A protein surface that mixes greasy and charged groups sets a binder two tasks at once: it must cover the nonpolar side chains, and it must do so without stranding a charge or a backbone group away from water. The site considered here, on a DUF4262 domain-containing protein from Acidimicrobiales, is such a surface, assembled from helices, strands and loops. The binder is a 65-residue minibinder. Every structure and every effect on binding described below is computed, and none has been measured.

Target sequence: MVDDDVFPDRSMELRDKFAWMIETNGWLLEPVPARTDIDPPIPGYSYTIGFEQTFGFPEVLIVGLKPVHARGLAGLLADMLRGGTQIPVGELFRGLYDGEQRAALLPVEVEPMLDMFTSATAWYRDEPFRVVQLAWPDRVGWLPWESGFDPALAAVQLVLGDPPA

Starting design: MTPDELLEQWLAEQAEMERELQRYDDEGNDEDEYKLYFDFQFPGWRIKMLYLYVQEQRRKRGEPN

Predicted starting complex, target first:
């Protein structure tokens, strides 16, 4: 009974939930459902809040995956960062997934897209934050900007960041 | 309520949230799935479960407090 008072609950104010999650885990995932009421529509996406303050690393945007899968990928990145691994931005890299699958973190111009990151804006207030998009491969291993990428996934994984040259 | 009963209650609550997430996914109801997922990741549930597991392990080993 007395110990129940040390556990946070779902009725906490949102800013207190954010503070609690970032203090105890270093980051949280903000899931955002698809916006089909705009043209062009935006598929569902998730982004991290806390990577800037915890790791000194941009927040990670993941487009087109369900939140449970996006959280798994963000967690792998967080584990690498916590372990001191340097993760390139703007370059292809391996080692995030099992096997030889490639990934990339694409720089995102945040200012024109601030309305996509309203929870991060509310959390950081006057402090700027950076965003990178984690590009995930199709079943064959192609990334979204590559000519072999599965066309069924093209509308699902919109490329909002700058792909490598 | 005993610690075992509380743990059972919290595990049942989490299992229900998992079933709801699966139901929303099966229905294509992204809005409700995404809203529920935010609460599902909220660390309070995970910490409560971990706290109870730690207390249970201490009790099984006969450790004080």
């Amino acid at each position: 009974m007395v110990d129940d008072d040390v556990f946070p609950d779902r009725s906490m104010e949102l800013r207190d939930k954010f503070a609690w999650m970032i203090e105890t885990n270093g980051w949280l995932l903000e899931p955002v459902p698809a916006r089909t009421d705009i043209d062009p529509p935006i598929p569902g996406y998730s982004y991290t809040i806390g990577f800037e303050q915890t790791f000194g690393f941009p927040e990670v945007l993941i487009v087109g995956l369900k939140p449970v899968h996006a959280r798994g990928l963000a967690g792998l990145l967080a584990d690498m960062l916590r372990g001191g691994t340097q993760i390139p931005v703007g370059e292809l890299f391996r080692g995030l997934y099992d096997g030889e699958q490639r990934a990339a973190l694409l720089p995102v111009e945040v200012e024109p897209m601030l309305d996509m990151f309203t929870s991060a804006t509310a959390w950081y207030r006057d402090e700027p934050f950076r965003v990178v998009q984690l590009a995930w491969p199709d079943r064959v291993g192609w990334l979204p900007w590559e000519s072999g990428f599965d066309p069924a996934l093209a509308a699902v994984q919109l490329v909002l960041g700058d792909p490598p040259a | 309520m005993t610690p075992d009963e509380l743990l059972e209650q919290w595990l049942a609550e989490q299992a229900e949230m998992e079933r709801e997430l699966q139901r929303y996914d099966d229905e294509g109801n992204d809005e409700d799935e995404y809203k529920l997922y935010f609460d599902f990741q909220f660390p309070g549930w995970r910490i409560k479960m971990l706290y109870l597991y730690v207390q249970e392990q201490r009790r099984k080993r006969g450790e004080p407090n």

In the starting model, the binder meets the target mainly through its second helix. Binder Y34, Y37, F38 and F42 lie against the target, and Q41 forms hydrogen bonds in their midst. Binder D25, D30 and E33 form salt bridges with target K66, and binder D39 with target R10 and K17. From the first helix, W10 and M17 touch target F7 and R10, respectively. Each variant is made from the best design so far and compared with it.

The first variant, W45→Q, comes out ahead in predicted affinity. The tryptophan, on the binder's second helix, has no stable partner, whereas the glutamine rests against target W20. A smaller, more flexible side chain may fit this spot more easily. Other contacts shift too: binder F38 trades target M21 for E30, D39 loses its salt bridge to target K17, and binder R46 comes close to the like-charged target R10. The cause of the gain is therefore uncertain. Q45 is carried forward.

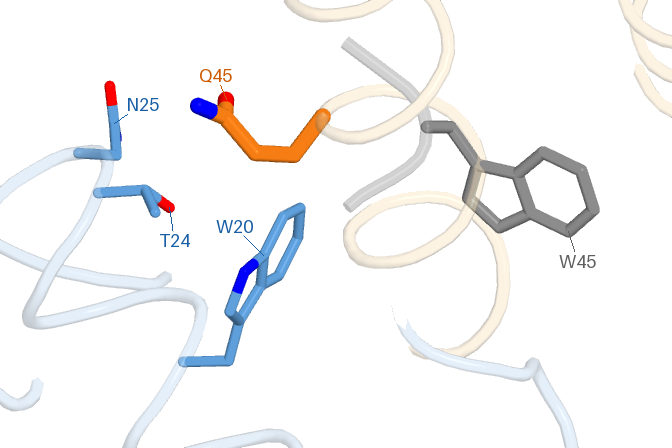
W45→Q near target W20, T24 and N25, with the old binder laid onto the new pose, the old side chain in gray, the new one in orange and target residues in blue. In every panel, a dashed line is a polar contact in that particular model; some don't hold up in repeat predictions, and the text doesn't count them.

Judged against this new best design, the F42→Q variant has a looser predicted hold. Binder F42 sits between the target loop at P8, D9, R10 and M12 and the helix bearing K17, W20 and M21. With glutamine there, the model cannot place the binder reliably. A narrow, polar amide is probably a poor substitute for a broad ring among these side chains.

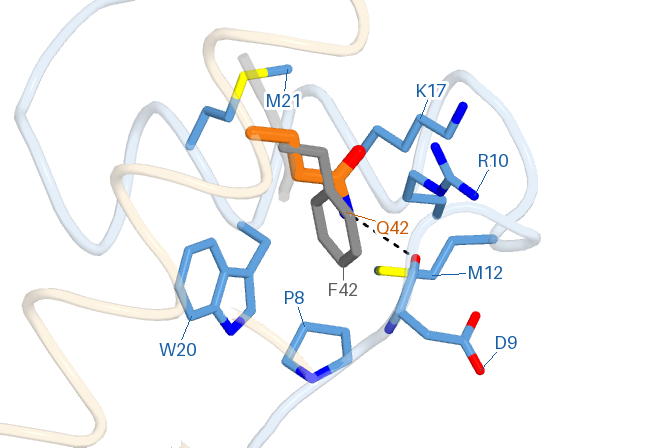
F42→Q with target P8, D9, R10, M12, K17, W20 and M21.

The edit Q41→K lowers predicted binding sharply. Binder Q41 lies against the target strand at L29 and hydrogen-bonds to both the L29 backbone and R71. Its amide can donate and accept at once, while lysine can only donate and would bring a positive charge toward the arginine. This is an inference, since the variant has no dependable bound structure.

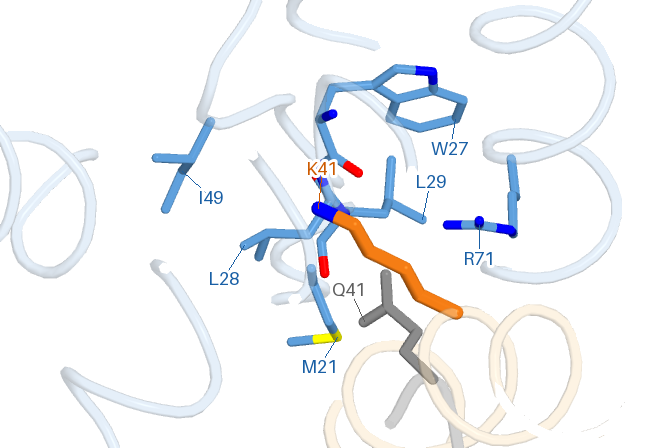
Q41→K near target M21, L28, L29 and R71, with the variant laid onto the earlier design's pose.

According to the prediction, F42→R makes the binder much worse at holding the target, and its placement becomes uncertain. Arginine has a flat end group, but it would carry a positive charge into a space bordered by target R10 and K17. Together with the glutamine result, this suggests that the position needs nonpolar bulk, with repulsion perhaps adding to the cost here.

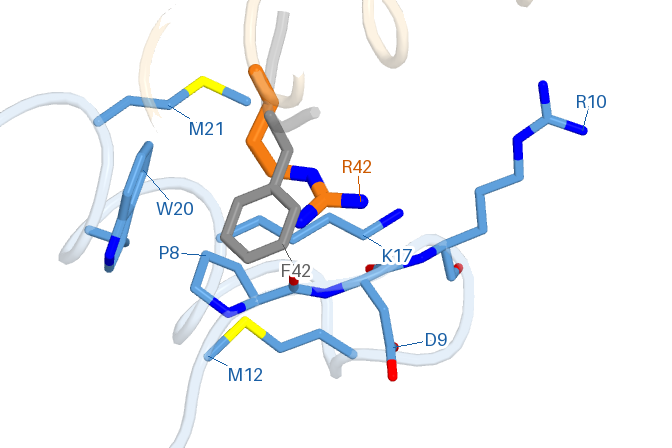
F42→R with target P8, D9, R10, M12, K17, W20 and M21.

With Y34→I, computed binding deteriorates greatly. Binder Y34, early in the second helix, spreads over target P31, V32, P33, G44 and P67 and makes a hydrogen bond to the backbone of L65. Proline rings are good partners for an aromatic face. The short, branched isoleucine offers neither that face nor a hydroxyl, which may be why no clear binding mode emerges.

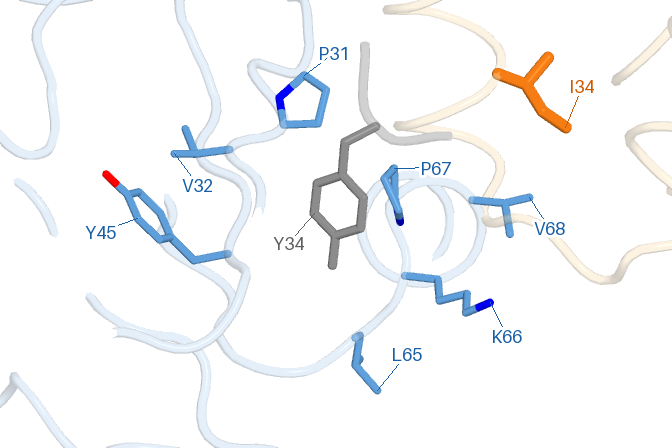
Y34→I near target P31, V32, L65, K66 and P67, with the variant laid onto the earlier design's pose.

Predicted affinity goes down for Y37→R. One helical turn beyond Y34, this binder tyrosine contacts target L29, P67, V68 and R71. The variant's arrangement on the target is unresolved, but arginine would plausibly cover the nonpolar residues less well and set its charge beside that of R71.

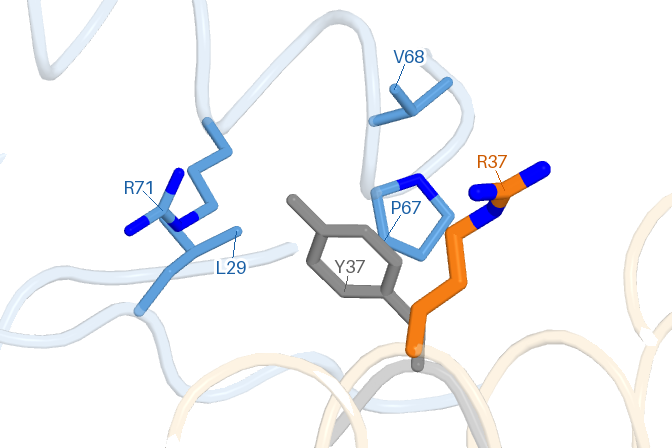
Y37→R with target L29, P67, V68 and R71.

Set against the best design so far, E31→R has a far looser modelled hold, with no trustworthy docking. Binder E31 only leans on target P33, a contact too modest to explain so large a loss. One possibility is that reversing the charge disturbs the acidic stretch of the binder, including D30 and E33, that faces target K66.

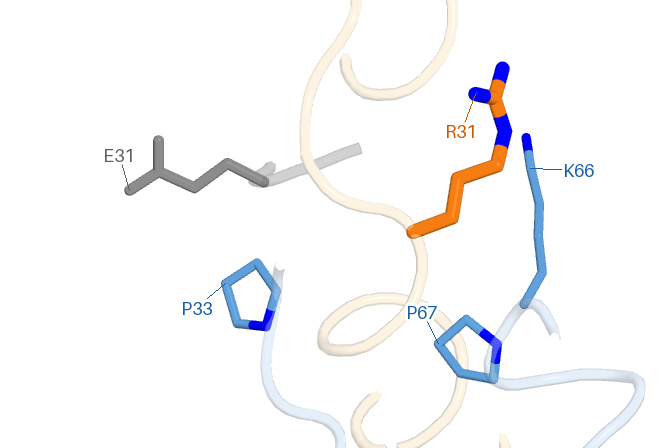
E31→R near target P33, K66 and P67, with the variant laid onto the earlier design's pose.

The edit F38→N reduces predicted binding. Binder F38 reaches from L14 and F18 on a target helix to E30 and P31 on a strand, and asparagine keeps only the contact with P31. Binder Y37 also comes to touch P31, while R46 loses contact with target R10. The likeliest cost is that the small polar side chain leaves the hydrophobic L14 and F18 uncovered.

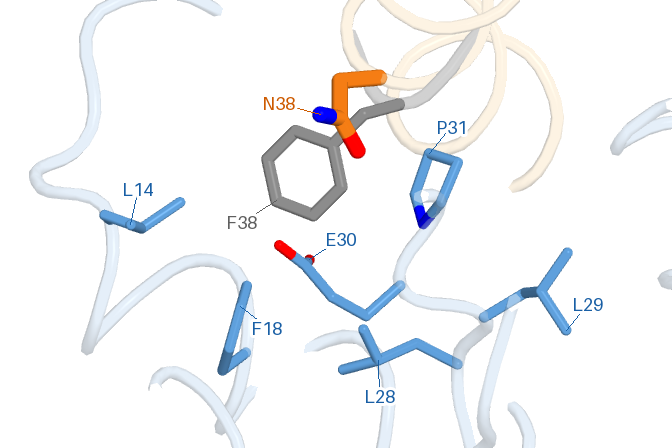
F38→N with target L14, F18, L28, L29, E30 and P31.

The prediction for Y34→L is a binder far less able to hold the target, with no well-defined bound position. Leucine suits a helix better than isoleucine does, so poor helix formation is unlikely to explain both results. The patch around target P31, P33 and P67 seems to ask for more than hydrophobicity.

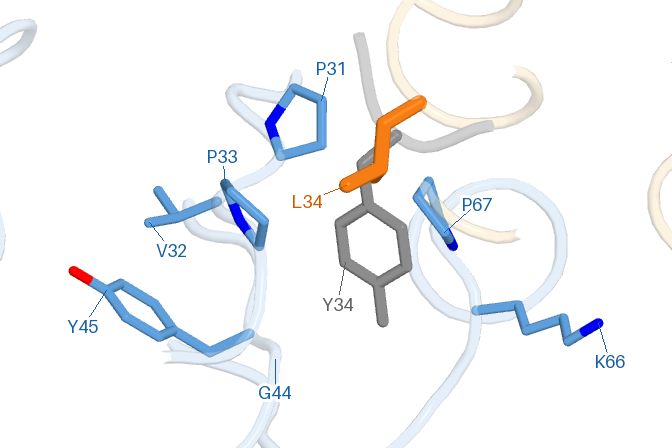
Y34→L with target P31, V32, P33, G44, Y45, K66 and P67.

For Y34→E, expected binding also deteriorates steeply, and the complex is again uncertain. Although target K66 is nearby, a carboxylate is ill suited to lying on prolines and valine. All three replacements remove both the ring and its hydroxyl, so they point to the value of tyrosine without separating those two features.

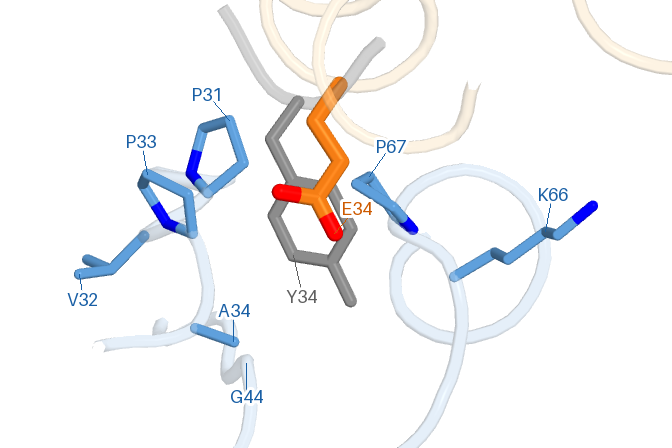
Y34→E with target P31, V32, P33, A34, G44, K66 and P67.

Predicted affinity drops far with Q41→R. Arginine is rich in hydrogen-bond donors, but like lysine it is long, positive and unable to accept a bond from target R71. The model finds no convincing fit, consistent with a need for the glutamine's particular pairing with R71 and the L29 backbone.

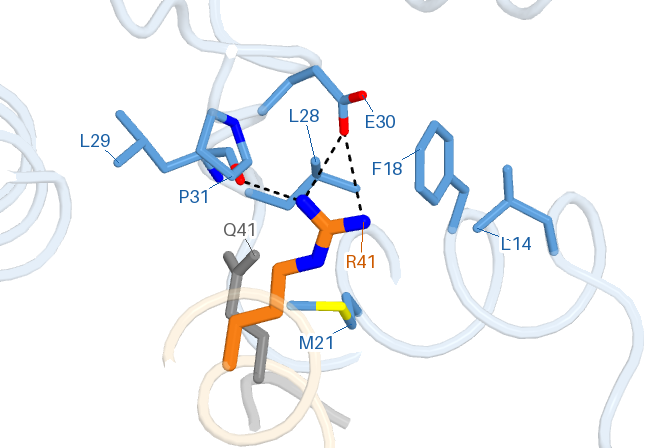
Q41→R with target L14, F18, M21, L28, L29, E30 and P31.

Compared with the best design so far, the M49→Q variant's predicted hold is about equally firm. Binder M49, farther along the second helix, touches target F7 and W20. Glutamine keeps both and adds T24, while binder F38 loses contact with target E30. A neutral side chain of similar length apparently serves as well here, and M49 is retained.

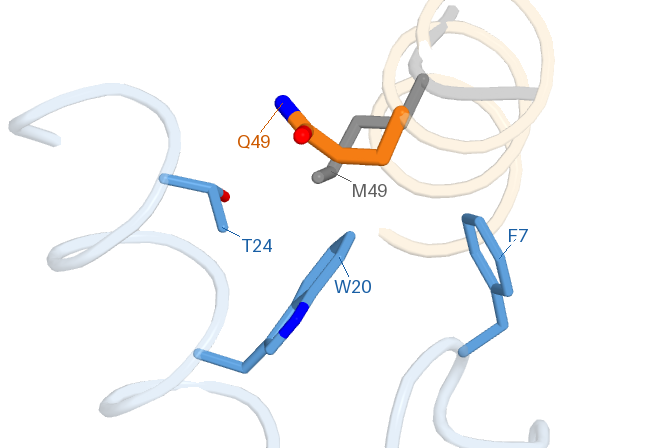
M49→Q with target F7, W20 and T24.

The edit Q45→M keeps computed binding roughly steady. Methionine preserves the contact with target W20 and extends to M21 and N25, but binder Q41 loses its hydrogen bond to target R71, and F38 its contact with E30. These changes may offset one another; touching more of the target does not itself ensure a better design. Q45 stays.

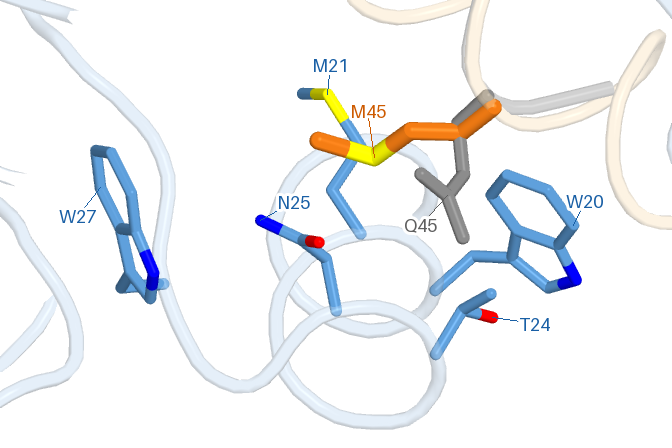
Q45→M with target W20, M21, T24, N25 and W27.

By the prediction, F38→P leaves the binder much poorer at holding the target, and its location cannot be established. Proline removes the ring that reaches target L14 and F18, as asparagine did. It also lacks the backbone NH that a helix needs, and distortion of the main binding helix could account for the larger loss.

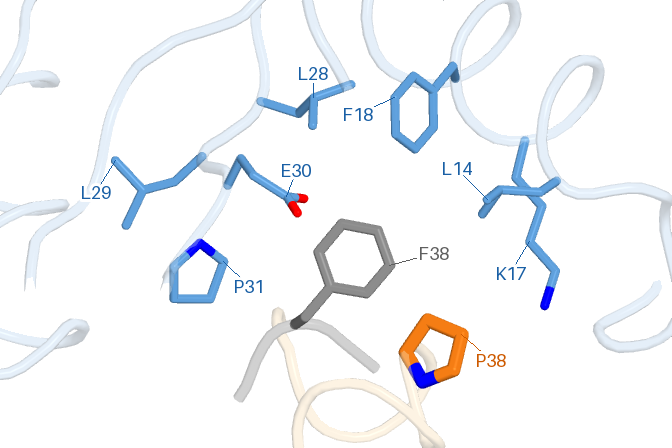
F38→P near target L14, K17, F18, L28, L29, E30 and P31, with the variant laid onto the earlier design's pose.

With Q41→L, modelled binding deteriorates severely, and no reliable complex is obtained. Leucine is uncharged and could in principle lie against target L29, but its side chain makes no hydrogen bonds. Positive charge alone therefore cannot explain the losses at this position. What lysine, arginine and leucine all lack is the amide, which probably satisfies the edge of the target strand.

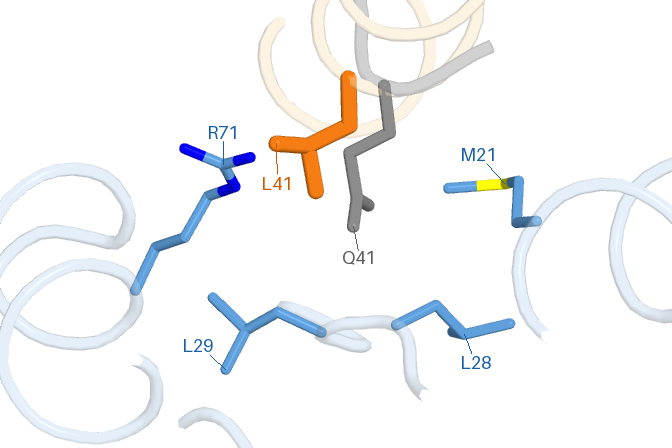
Q41→L with target M21, L28, L29 and R71.

Predicted affinity rises greatly for R46→K. Binder R46 touches target P8, R10 and W20 and hydrogen-bonds to the P8 backbone, with its charge close to that of R10. Lysine keeps the hydrogen bond and the contacts with P8 and W20, adds F7, and stands clear of R10. Elsewhere, binder D39 regains its salt bridge to target K17, Q41 settles against R71, F38 exchanges E30 for L28, and F42 leaves D9 and R10. Since both side chains are positive, the benefit probably comes from where the slimmer lysine puts its charge, along with these adjustments. K46 is carried forward.

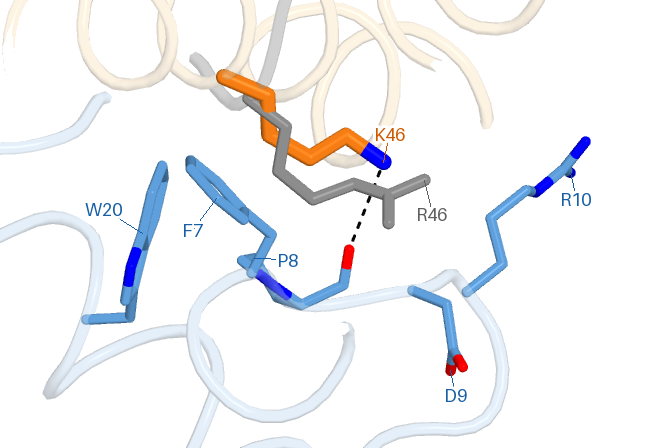
R46→K with target F7, P8, D9, R10 and W20.

Judged against the design with K46, the M49→E variant's predicted hold is far looser. In that design, binder M49 rests on target W20 and T24, whereas glutamate finds no lasting partner. Binder Q45 also loses W20, Y34 loses G44, and the backbone hydrogen bond from binder M1 to target V2 disappears. New contacts, of binder E13 and P43 with target F7 and of F38 with M21, do not compensate. Glutamine was tolerated here, albeit before the edit at 46, so the negative charge is the likely difficulty.

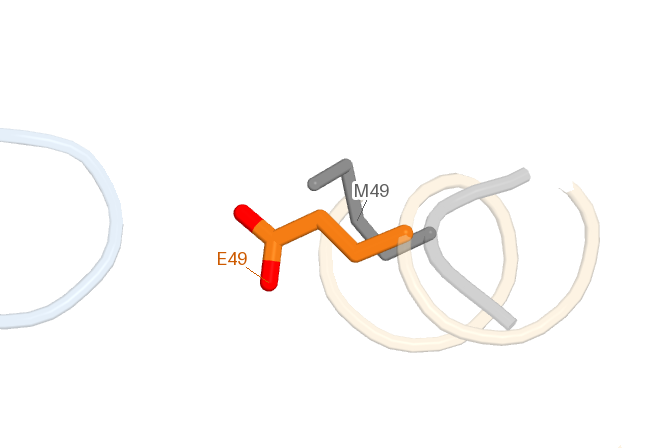
M49→E with the old binder laid onto the new pose and no target residue close enough to be drawn.

The best design overall carries W45→Q/R46→K. Its predicted binding is far better than that of the starting design, and its interface is modelled with confidence.

Final design: MTPDELLEQWLAEQAEMERELQRYDDEGNDEDEYKLYFDFQFPGQKIKMLYLYVQEQRRKRGEPN

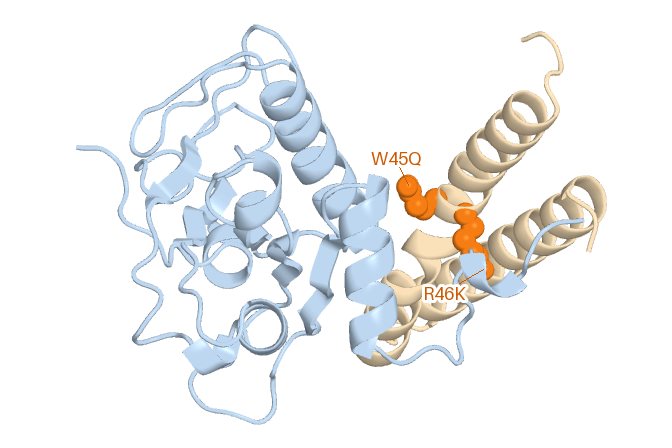
The whole final complex, with the target in pale blue, the binder in pale orange and the side chains that differ from the start as orange spheres.

For this target, the predictions favor a helix presenting aromatic side chains around a neutral amide. On the binder, that means Y34 over target P31, P33 and P67; Y37 against L29, V68 and R71; F38 reaching L14 and F18; and F42 among P8, K17, W20 and M21. Position 41 calls for glutamine, which hydrogen-bonds to the target's L29 backbone. Farther along, positions 45 and 49 accept glutamine or methionine beside target W20, and lysine is preferred to arginine at 46, where it bonds to the P8 backbone while avoiding R10. The final model also keeps acidic binder residues paired with target K66 and K17, though those were not varied. The predictions argue against replacing the aromatic rings with the polar or aliphatic side chains tried, against positive charge at 31, 37, 41 or 42, and against leucine at 41, proline at 38 and glutamate at 49.